Biochemist: The target is the flagellar assembly protein FliW from Clostridioides mangenotii.

Target sequence: MNVEFRKPLLGFDNLNKFEILDVEANPLFNEINSTEDKNISFLSISPFAVDEDYEIDLSDSDIKDLEIENPEDVILLNIITLGESLATSTVNMRAPIVLNINKELASQIVIQNDKYDIKTPFKLRGDK

Starting minibinder: NARNPPNAKYAVLLIDAGEEEPERFATLIDAAIYVVKGLGLNPAKEVRALAEIFDTFETMEDDSGIAVIEGYRVRLRRL

The two are predicted to dock like this:
């Protein structure tokens, strides 16, 4: 799906148009590919695969900018940096991408509290 | 670790990296990560290669085949 970013990805202020693709063999992952610069691509994972209790509070401004009408229209995508395995990969849990699938709008939102980290190791649920 | 578990469902061999014995994995994602890291790809190419590996496993008609991933030959197998 083609999406427009209302708040850009951190470090990529001039890129606002991306194609978000499902990874069919593993639907926890998405590709996030710039349509404006073919050299810019990111891999995302559902944050709930890392922390089942993951939650964010969207500001009224974010809800308005993303034109969110129903909570069911919102998908969260968090950038993952691959390690030598999924378990040693790190996920940016502090700055999720918030996607309105019905409006095809996205923003990267920085969580203002210290509950979540930029480099959160992915870990198996059984480790607890 | 992710390599060679007793319940492996996937095997990969990095032909052009000179591997002689396949590595085995329980999950497709860990097999795909092994290929991407074993080929020494830069981060931008990692995303494309990962997606290509997933697509190859999904569309592969036989349980084994040779694929070209970012210009490198890799043997992929469903166990």
């Amino acid at each position: 799906m083609n999406v427009e970013f209302r708040k850009p990805l951190l470090g990529f202020d001039n890129l606002n148009k991306f194609e978000i693709l499902d990874v069919e063999a593993n639907p926890l992952f998405n590709e996030i590919n710039s349509t404006e610069d073919k050299n810019i691509s990111f891999l995302s994972i559902s944050p709930f695969a890392v922390d089942e209790d993951y939650e964010i509070d969207l500001s009224d401004s974010d809800i308005k900018d993303l034109e969110i009408e129903n909570p069911e229209d919102v998908i969260l995508l968090n950038i993952i940096t691959l390690g030598e395995s999924l378990a040693t990969s790190t996920v940016n849990m502090r700055a999720p991408i918030v996607l309105n699938i019905n409006k095809e709008l996205a923003s990267q939102i920085v969580i203002q509290n210290d509950k979540y980290d930029i480099k959160t190791p992915f870990k198996l649920r059984g480790d607890k | 670790n992710a390599r060679n578990p007793p319940n492996a469902k996937y095997a990969v061999l990095l032909i052009d990296a000179g591997e002689e014995e396949p590595e085995r994995f329980a999950t497709l994602i860990d097999a795909a990560i092994y290929v991407v890291k074993g080929l020494g790809l830069n981060p931008a190419k990692e995303v494309r290669a990962l997606a290509e590996i997933f697509d190859t496993f999904e569309t592969m008609e036989d349980d084994s085949g040779i694929a070209v991933i970012e210009g490198y030959r890799v043997r992929l197998r469903r166990l």

Structural biologist: Everything we say about structures and binding comes from computation, not measurement.

Biochemist: The first candidate is Lys37Phe, in the binder's first helix. The lysine lies against target Leu82, Gly83 and Glu84, hydrogen-bonding to the Leu82 backbone. What happens?

Structural biologist: It ranks lower than the start, our baseline, and has no reliable pose. A phenyl ring cannot make that bond, which may be why.

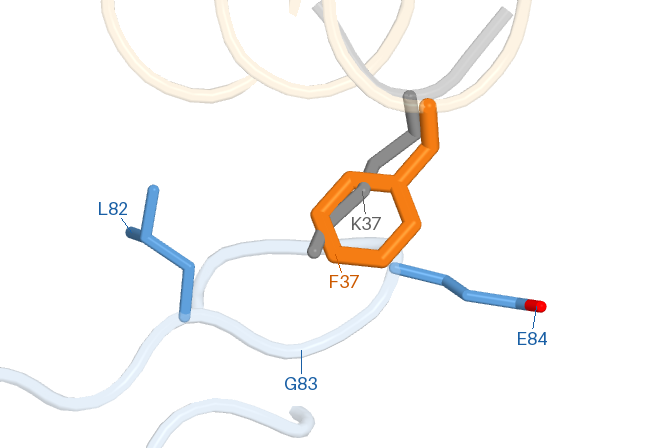
Lys37Phe beside target Leu82, Gly83 and Glu84, with the old side chain gray, the new one orange and target residues blue. Throughout, dashed lines are the polar contacts of just the one model drawn; only those that persist from model to model count as bonds in the text.

Biochemist: What about Lys37Ser with Val47Asp? The valine, in the second helix, rests on target Glu31, Ser41, Phe42 and Leu43.

Structural biologist: Computed binding goes down, and the placement is uncertain. Serine may be too short, and aspartate brings negative charge near target Glu31, but either could be responsible.

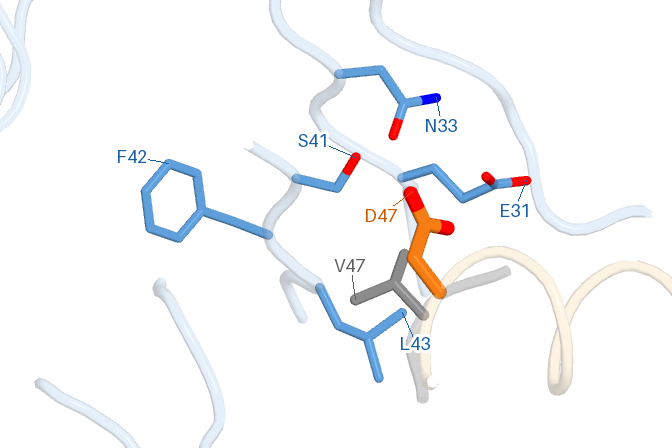
Val47Asp laid onto the earlier pose, near target Glu31, Ser41, Phe42 and Leu43.

Biochemist: Next come Ala2Phe, Ile29Thr and Glu58Gln. The isoleucine contacts target Phe29 and Leu86, while the alanine and glutamate graze target Ser85 and Ala25, respectively.

Structural biologist: This ranks lower, with no dependable pose. Lost hydrophobic contact at binder position 29 is plausible, though the mutations can't be separated.

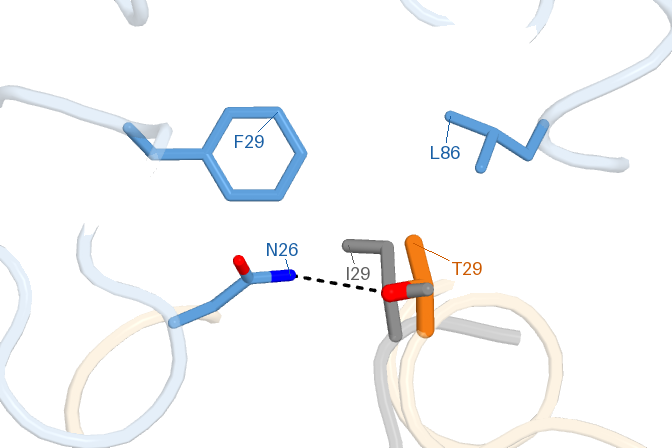
Ile29Thr near target Asn26, Phe29 and Leu86.

Biochemist: And Ala51Met, in the second helix, where alanine only brushes target Glu31?

Structural biologist: Computed binding goes up, making this the baseline. Methionine reaches target Val23 and Glu31. That added surface apparently outweighs binder Val47 losing target Glu31 and binder Leu50 losing target Leu43.

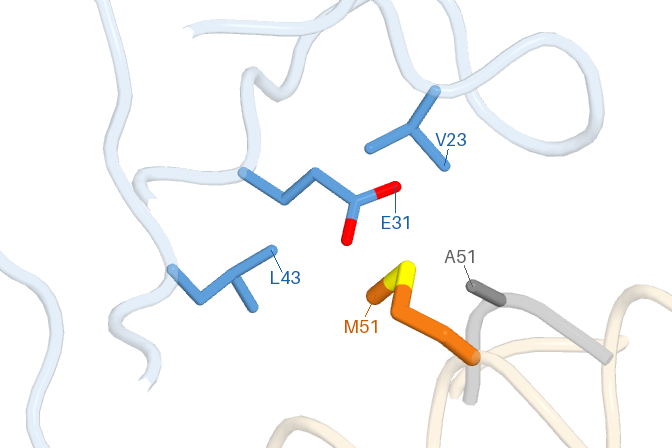
Ala51Met near target Val23, Glu31 and Leu43.

Biochemist: How does Ile29Glu fare, replacing the isoleucine against target Phe29 and Leu86?

Structural biologist: It ranks lower. Glutamate keeps target Leu86 and hydrogen-bonds to Asn26, but that probably doesn't repay the lost contact with the Phe29 ring.

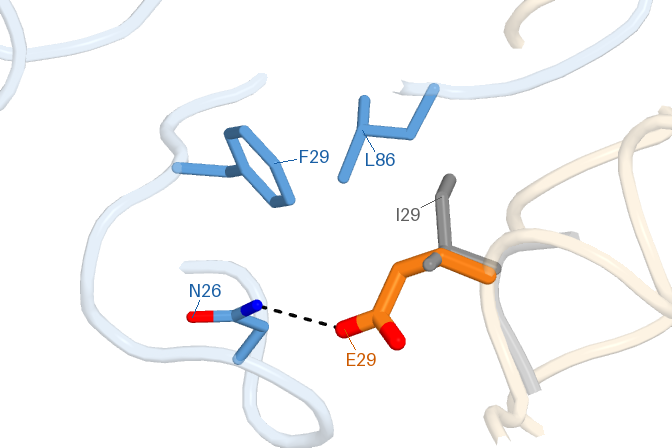
Ile29Glu near target Asn26, Phe29 and Leu86.

Biochemist: Now Lys37Glu with Arg48Asp. The lysine bonds to target Leu82, and the arginine, in the second helix, skims target Lys38, Asn39 and Ser41.

Structural biologist: Computed binding goes down sharply, and no pose is trustworthy. Both mutations turn positive charge negative, which may be unwelcome near target acids such as Glu84.

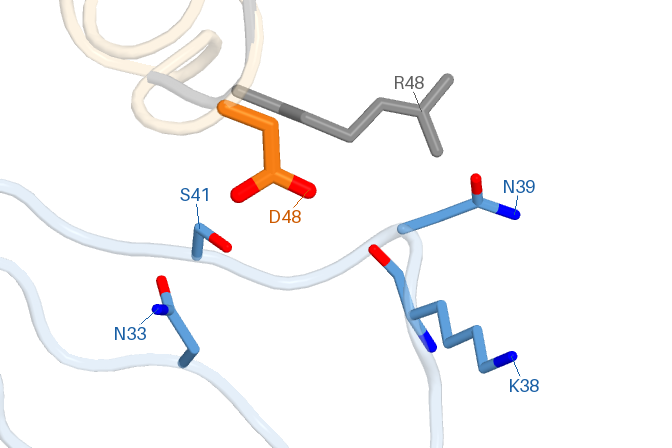
Arg48Asp laid onto the earlier pose, near target Lys38, Asn39 and Ser41.

Biochemist: Suppose Ile29Glu comes with Glu46Phe. Again the isoleucine touches target Phe29 and Leu86; Glu46, in the second helix, hardly reaches target Leu82.

Structural biologist: That ranks far higher and becomes the baseline. Phenylalanine settles against target Leu43, Leu82 and Leu124, while binder Glu29 keeps target Leu86. Since Ile29Glu alone ranks lower, the ring covering those leucines likely drives the gain.

The pose also shifts. Binder Asp30 gains target Ser85, and binder Asn42 gains target Asn39 and Ser41, while binder Lys37 leaves target Leu82 and binder Val47 leaves target Ser41.

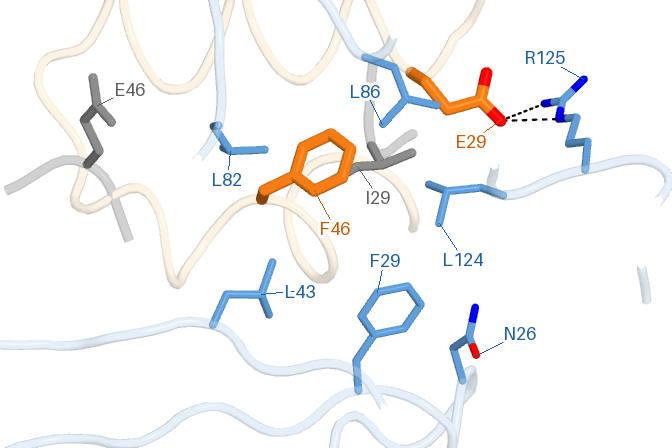
Ile29Glu and Glu46Phe among target Phe29, Leu43, Leu82, Leu86 and Leu124.

Biochemist: Then Asn42Ala, Met51Ala and Phe54Glu? The loop asparagine touches target Ser41 and bonds to the Asn39 backbone. The methionine now rests on target Ala25, and the phenylalanine has no stable contact.

Structural biologist: Computed binding goes up, so all three enter the baseline. The alanines only graze target Ser41 and Ala25, binder Glu54 stays clear, and binder Glu29 gains target Leu124. These contacts don't readily explain the improvement.

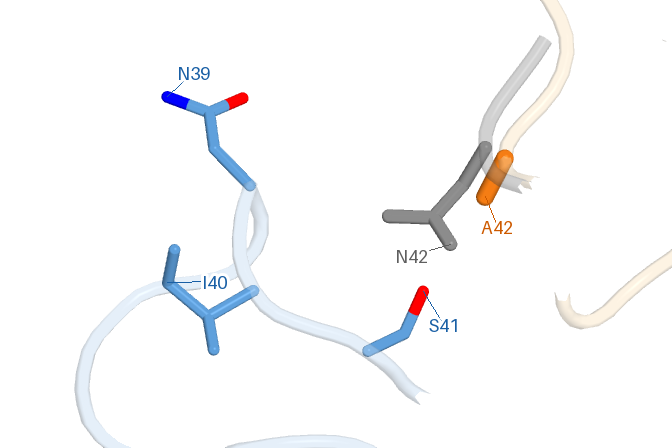
Asn42Ala near target Asn39, Ile40 and Ser41.

Biochemist: What of Lys45Ser with Arg48Leu? Both old residues now form salt bridges with target Glu31, and the arginine also bonds to the target's Asp22 backbone.

Structural biologist: The candidate ranks far lower. Neither replacement holds a contact, and binder Ala44 leaves target Ser41 and Phe42. Binder Lys37 regains its bond to target Leu82, but losing the charge pairing probably matters more.

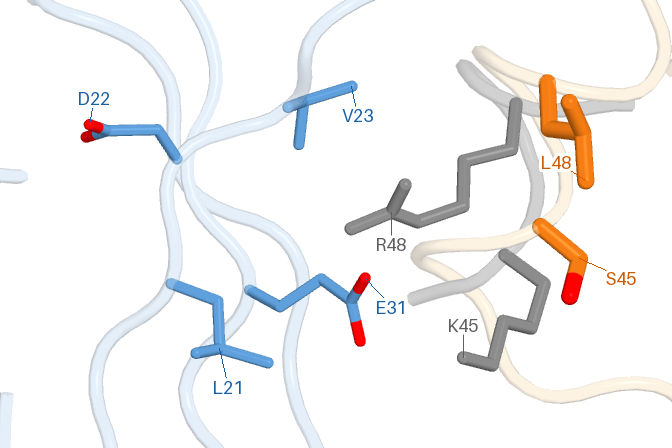
Lys45Ser and Arg48Leu near target Asp22, Val23 and Glu31.

Biochemist: Take Ala44Lys with Val47Ala, in the second helix. The alanine sits on target Ser41 and Phe42, the valine on target Val23, Phe29 and Leu43.

Structural biologist: Computed binding goes down a long way. Lysine reaches target Glu31 and hydrogen-bonds to Asn33, and the backbone of binder Ala47 bonds to target Asn26. However, these positions lose target Phe42 and Leu43, and binder Lys45 loses its salt bridge. Crowding, thinner hydrophobic packing or both may be responsible.

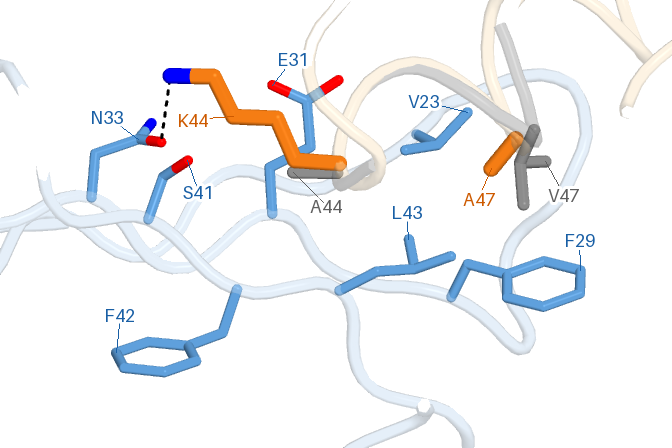
Ala44Lys and Val47Ala near target Val23, Phe29, Glu31, Asn33, Ser41 and Leu43.

Biochemist: Does Leu50Val matter, given that this second-helix leucine only just meets target Leu124?

Structural biologist: It ranks lower. Valine makes no lasting contact, but so faint a loss explains little. Valine's weaker preference for helices may contribute.

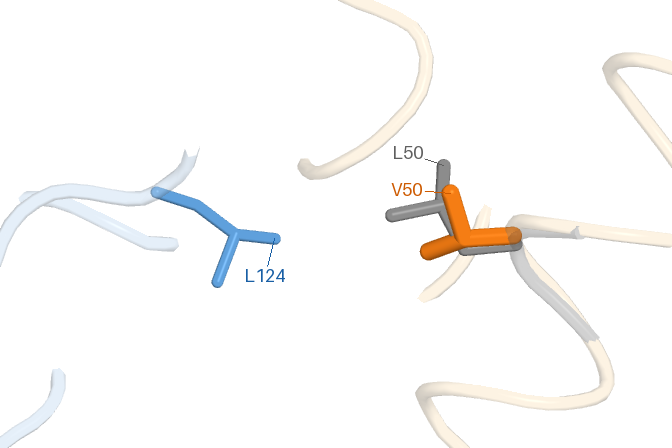
Leu50Val beside target Leu124.

Biochemist: And Asn1Asp, at the binder's tip, where asparagine brushes target Glu84?

Structural biologist: Computed binding is essentially unchanged, and the baseline stays. Aspartate has no persistent contact, so the position seems peripheral.

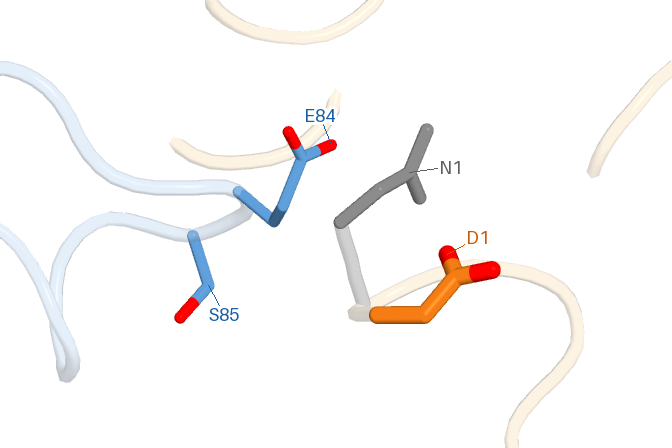
Asn1Asp near target Glu84 and Ser85.

Biochemist: How about Asn1Met with Asn7Asp? Binder Asn7 is a loop residue with no regular target partner.

Structural biologist: It ranks about level, so neither is kept. Neither new side chain engages the target, which probably explains it.

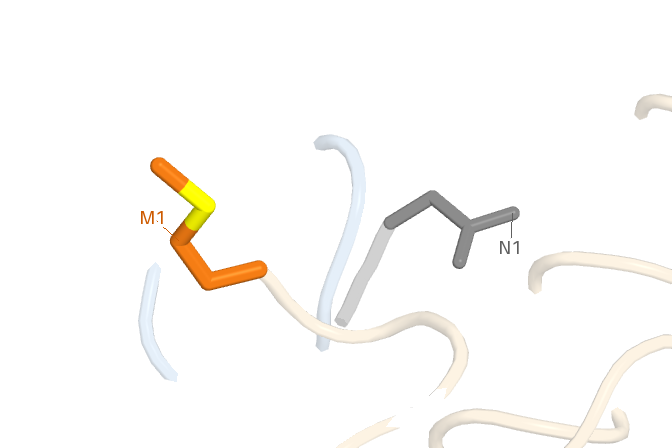
Asn1Met with the old binder laid onto the new pose, and no target residue close enough to draw.

Biochemist: Consider Glu29Arg, Asp30Arg and Lys45Ser. The glutamate touches target Leu86 and Leu124, the aspartate touches target Ser85 and bonds to the Leu86 backbone, and the lysine pairs with target Glu31.

Structural biologist: Computed binding goes down steeply, without a credible pose. Arginine cannot accept a backbone hydrogen bond as aspartate can, and serine cannot form a salt bridge, so several causes are possible.

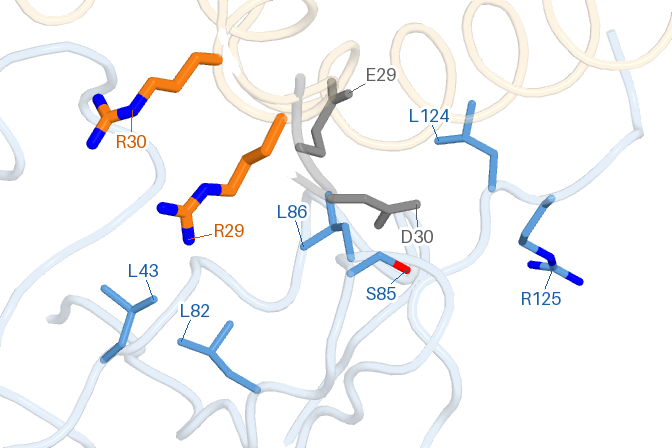
Glu29Arg and Asp30Arg near target Ser85, Leu86, Leu124 and Arg125.

Biochemist: What about Glu29Val, Ile33Val and Pro43Ala? Besides the glutamate on target Leu86 and Leu124, the isoleucine spans target Leu82, Glu84, Ser85 and Leu86, and the proline meets target Leu82.

Structural biologist: This ranks much lower. Binder Val29 and Ala43 keep their partners, but Val33 falls short of target Leu86. Binder Asp30 loses target Ser85, and binder Lys37 trades target Glu84 for a bond to Leu82. Looser packing along this target loop is plausible, though no single mutation can be blamed.

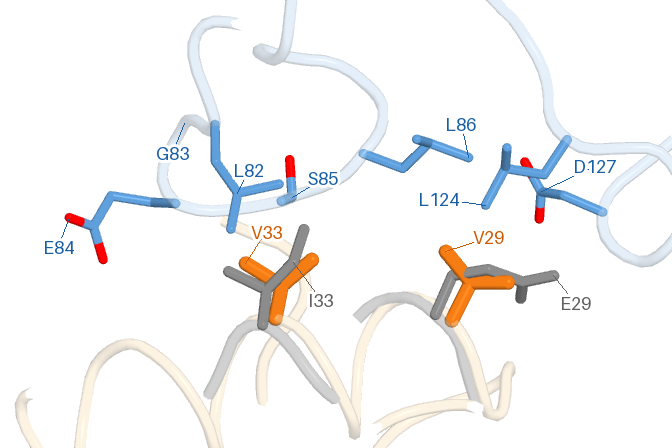
Glu29Val and Ile33Val near target Leu82, Glu84, Ser85, Leu86 and Leu124.

Biochemist: And Arg48Leu alone, replacing the partner of target Asp22 and Glu31?

Structural biologist: Computed binding goes down. Leucine replaces neither interaction, while binder Lys45 leans further onto target Glu31. The drop is smaller than with Lys45Ser added, suggesting that both positive residues contribute.

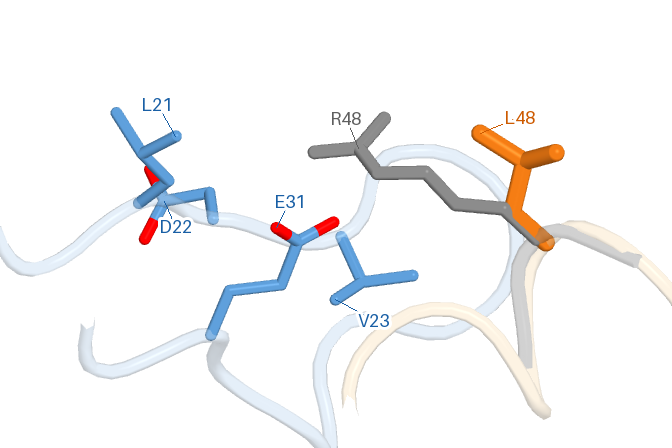
Arg48Leu near target Asp22, Val23 and Glu31.

Biochemist: Now swap the first helix's acids, with Glu29Asp and Asp30Glu. Both old residues meet target Leu86, the aspartate through its backbone bond.

Structural biologist: The swap ranks lower. Binder Asp29 takes over that bond, and Glu30 touches target Ser85. Binder Ile33 loses target Leu82 and Leu86, which may outweigh new contacts by binder Ala2 and Phe46.

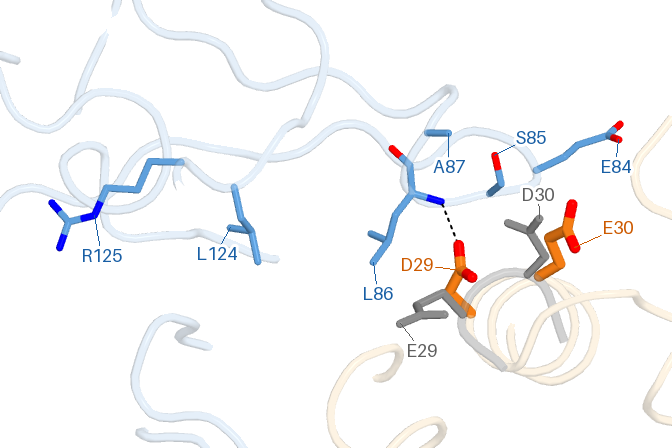
Glu29Asp and Asp30Glu near target Ser85, Leu86 and Leu124.

Biochemist: What does Asp30Glu do by itself, where aspartate holds target Ser85 and the Leu86 backbone?

Structural biologist: It ranks far lower. Glutamate keeps no steady contact, and binder Glu29 and Phe46 both lose target Leu124. The extra methylene probably spoils the bond's geometry; in the swap, Asp29 may partly compensate.

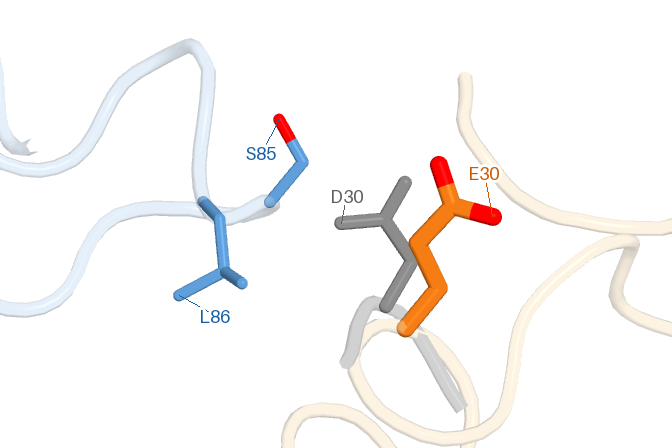
Asp30Glu beside target Ser85 and Leu86.

Biochemist: And Ala2Phe alone, where the loop alanine skims target Glu84 and Ser85?

Structural biologist: Computed binding holds about steady, so the baseline stands. The ring lies against both residues, but that polar surface probably offers it little.

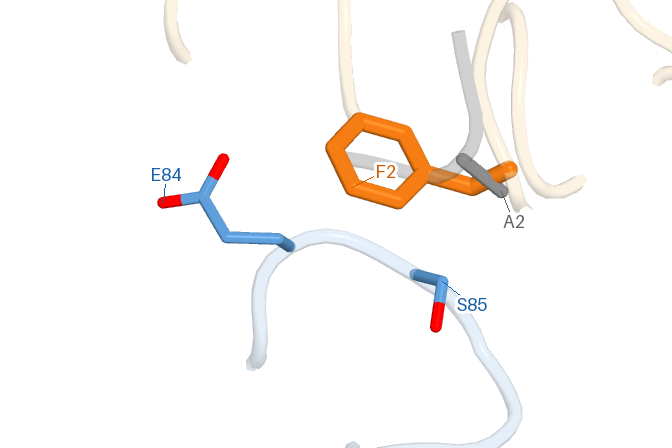
Ala2Phe beside target Glu84 and Ser85.

Biochemist: Which design comes out best overall?

Structural biologist: The one carrying Ile29Glu, Asn42Ala, Glu46Phe and Phe54Glu, with position 51 back to alanine. It ranks far higher than the start, and its interface is predicted with confidence.

Final sequence: NARNPPNAKYAVLLIDAGEEEPERFATLEDAAIYVVKGLGLAPAKFVRALAEIEDTFETMEDDSGIAVIEGYRVRLRRL

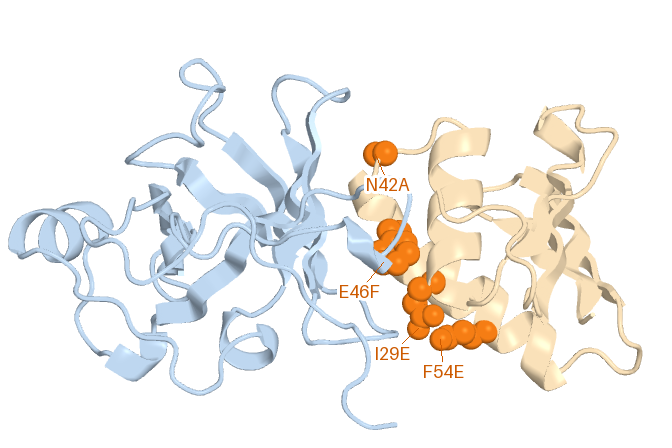
The final complex, with the target pale blue, the binder pale orange and side chains that differ from the start as orange spheres.

Biochemist: So what does this target want from a binder?

Structural biologist: The predictions favor a hydrophobic center with polar anchors on either side. Binder Phe46 covers target Leu43, Leu82 and Leu124, and binder Val47 meets target Val23, Phe29 and Leu43. Binder Ile33 lies along the target loop from Leu82 to Leu86, supported by binder Glu29, Lys37 and Pro43.

One anchor is the short acid, binder Asp30, bonding to the target's Leu86 backbone. The other is positive charge, from binder Lys45 and Arg48, facing target Glu31.

The predictions argue against lengthening Asp30, removing those positive charges or shortening Leu50. Less certainly, since those mutations come in groups, they favor keeping binder Ala44 small and not shrinking Ile33 or Val47. Changes near the binder's amino terminus make little difference to computed binding.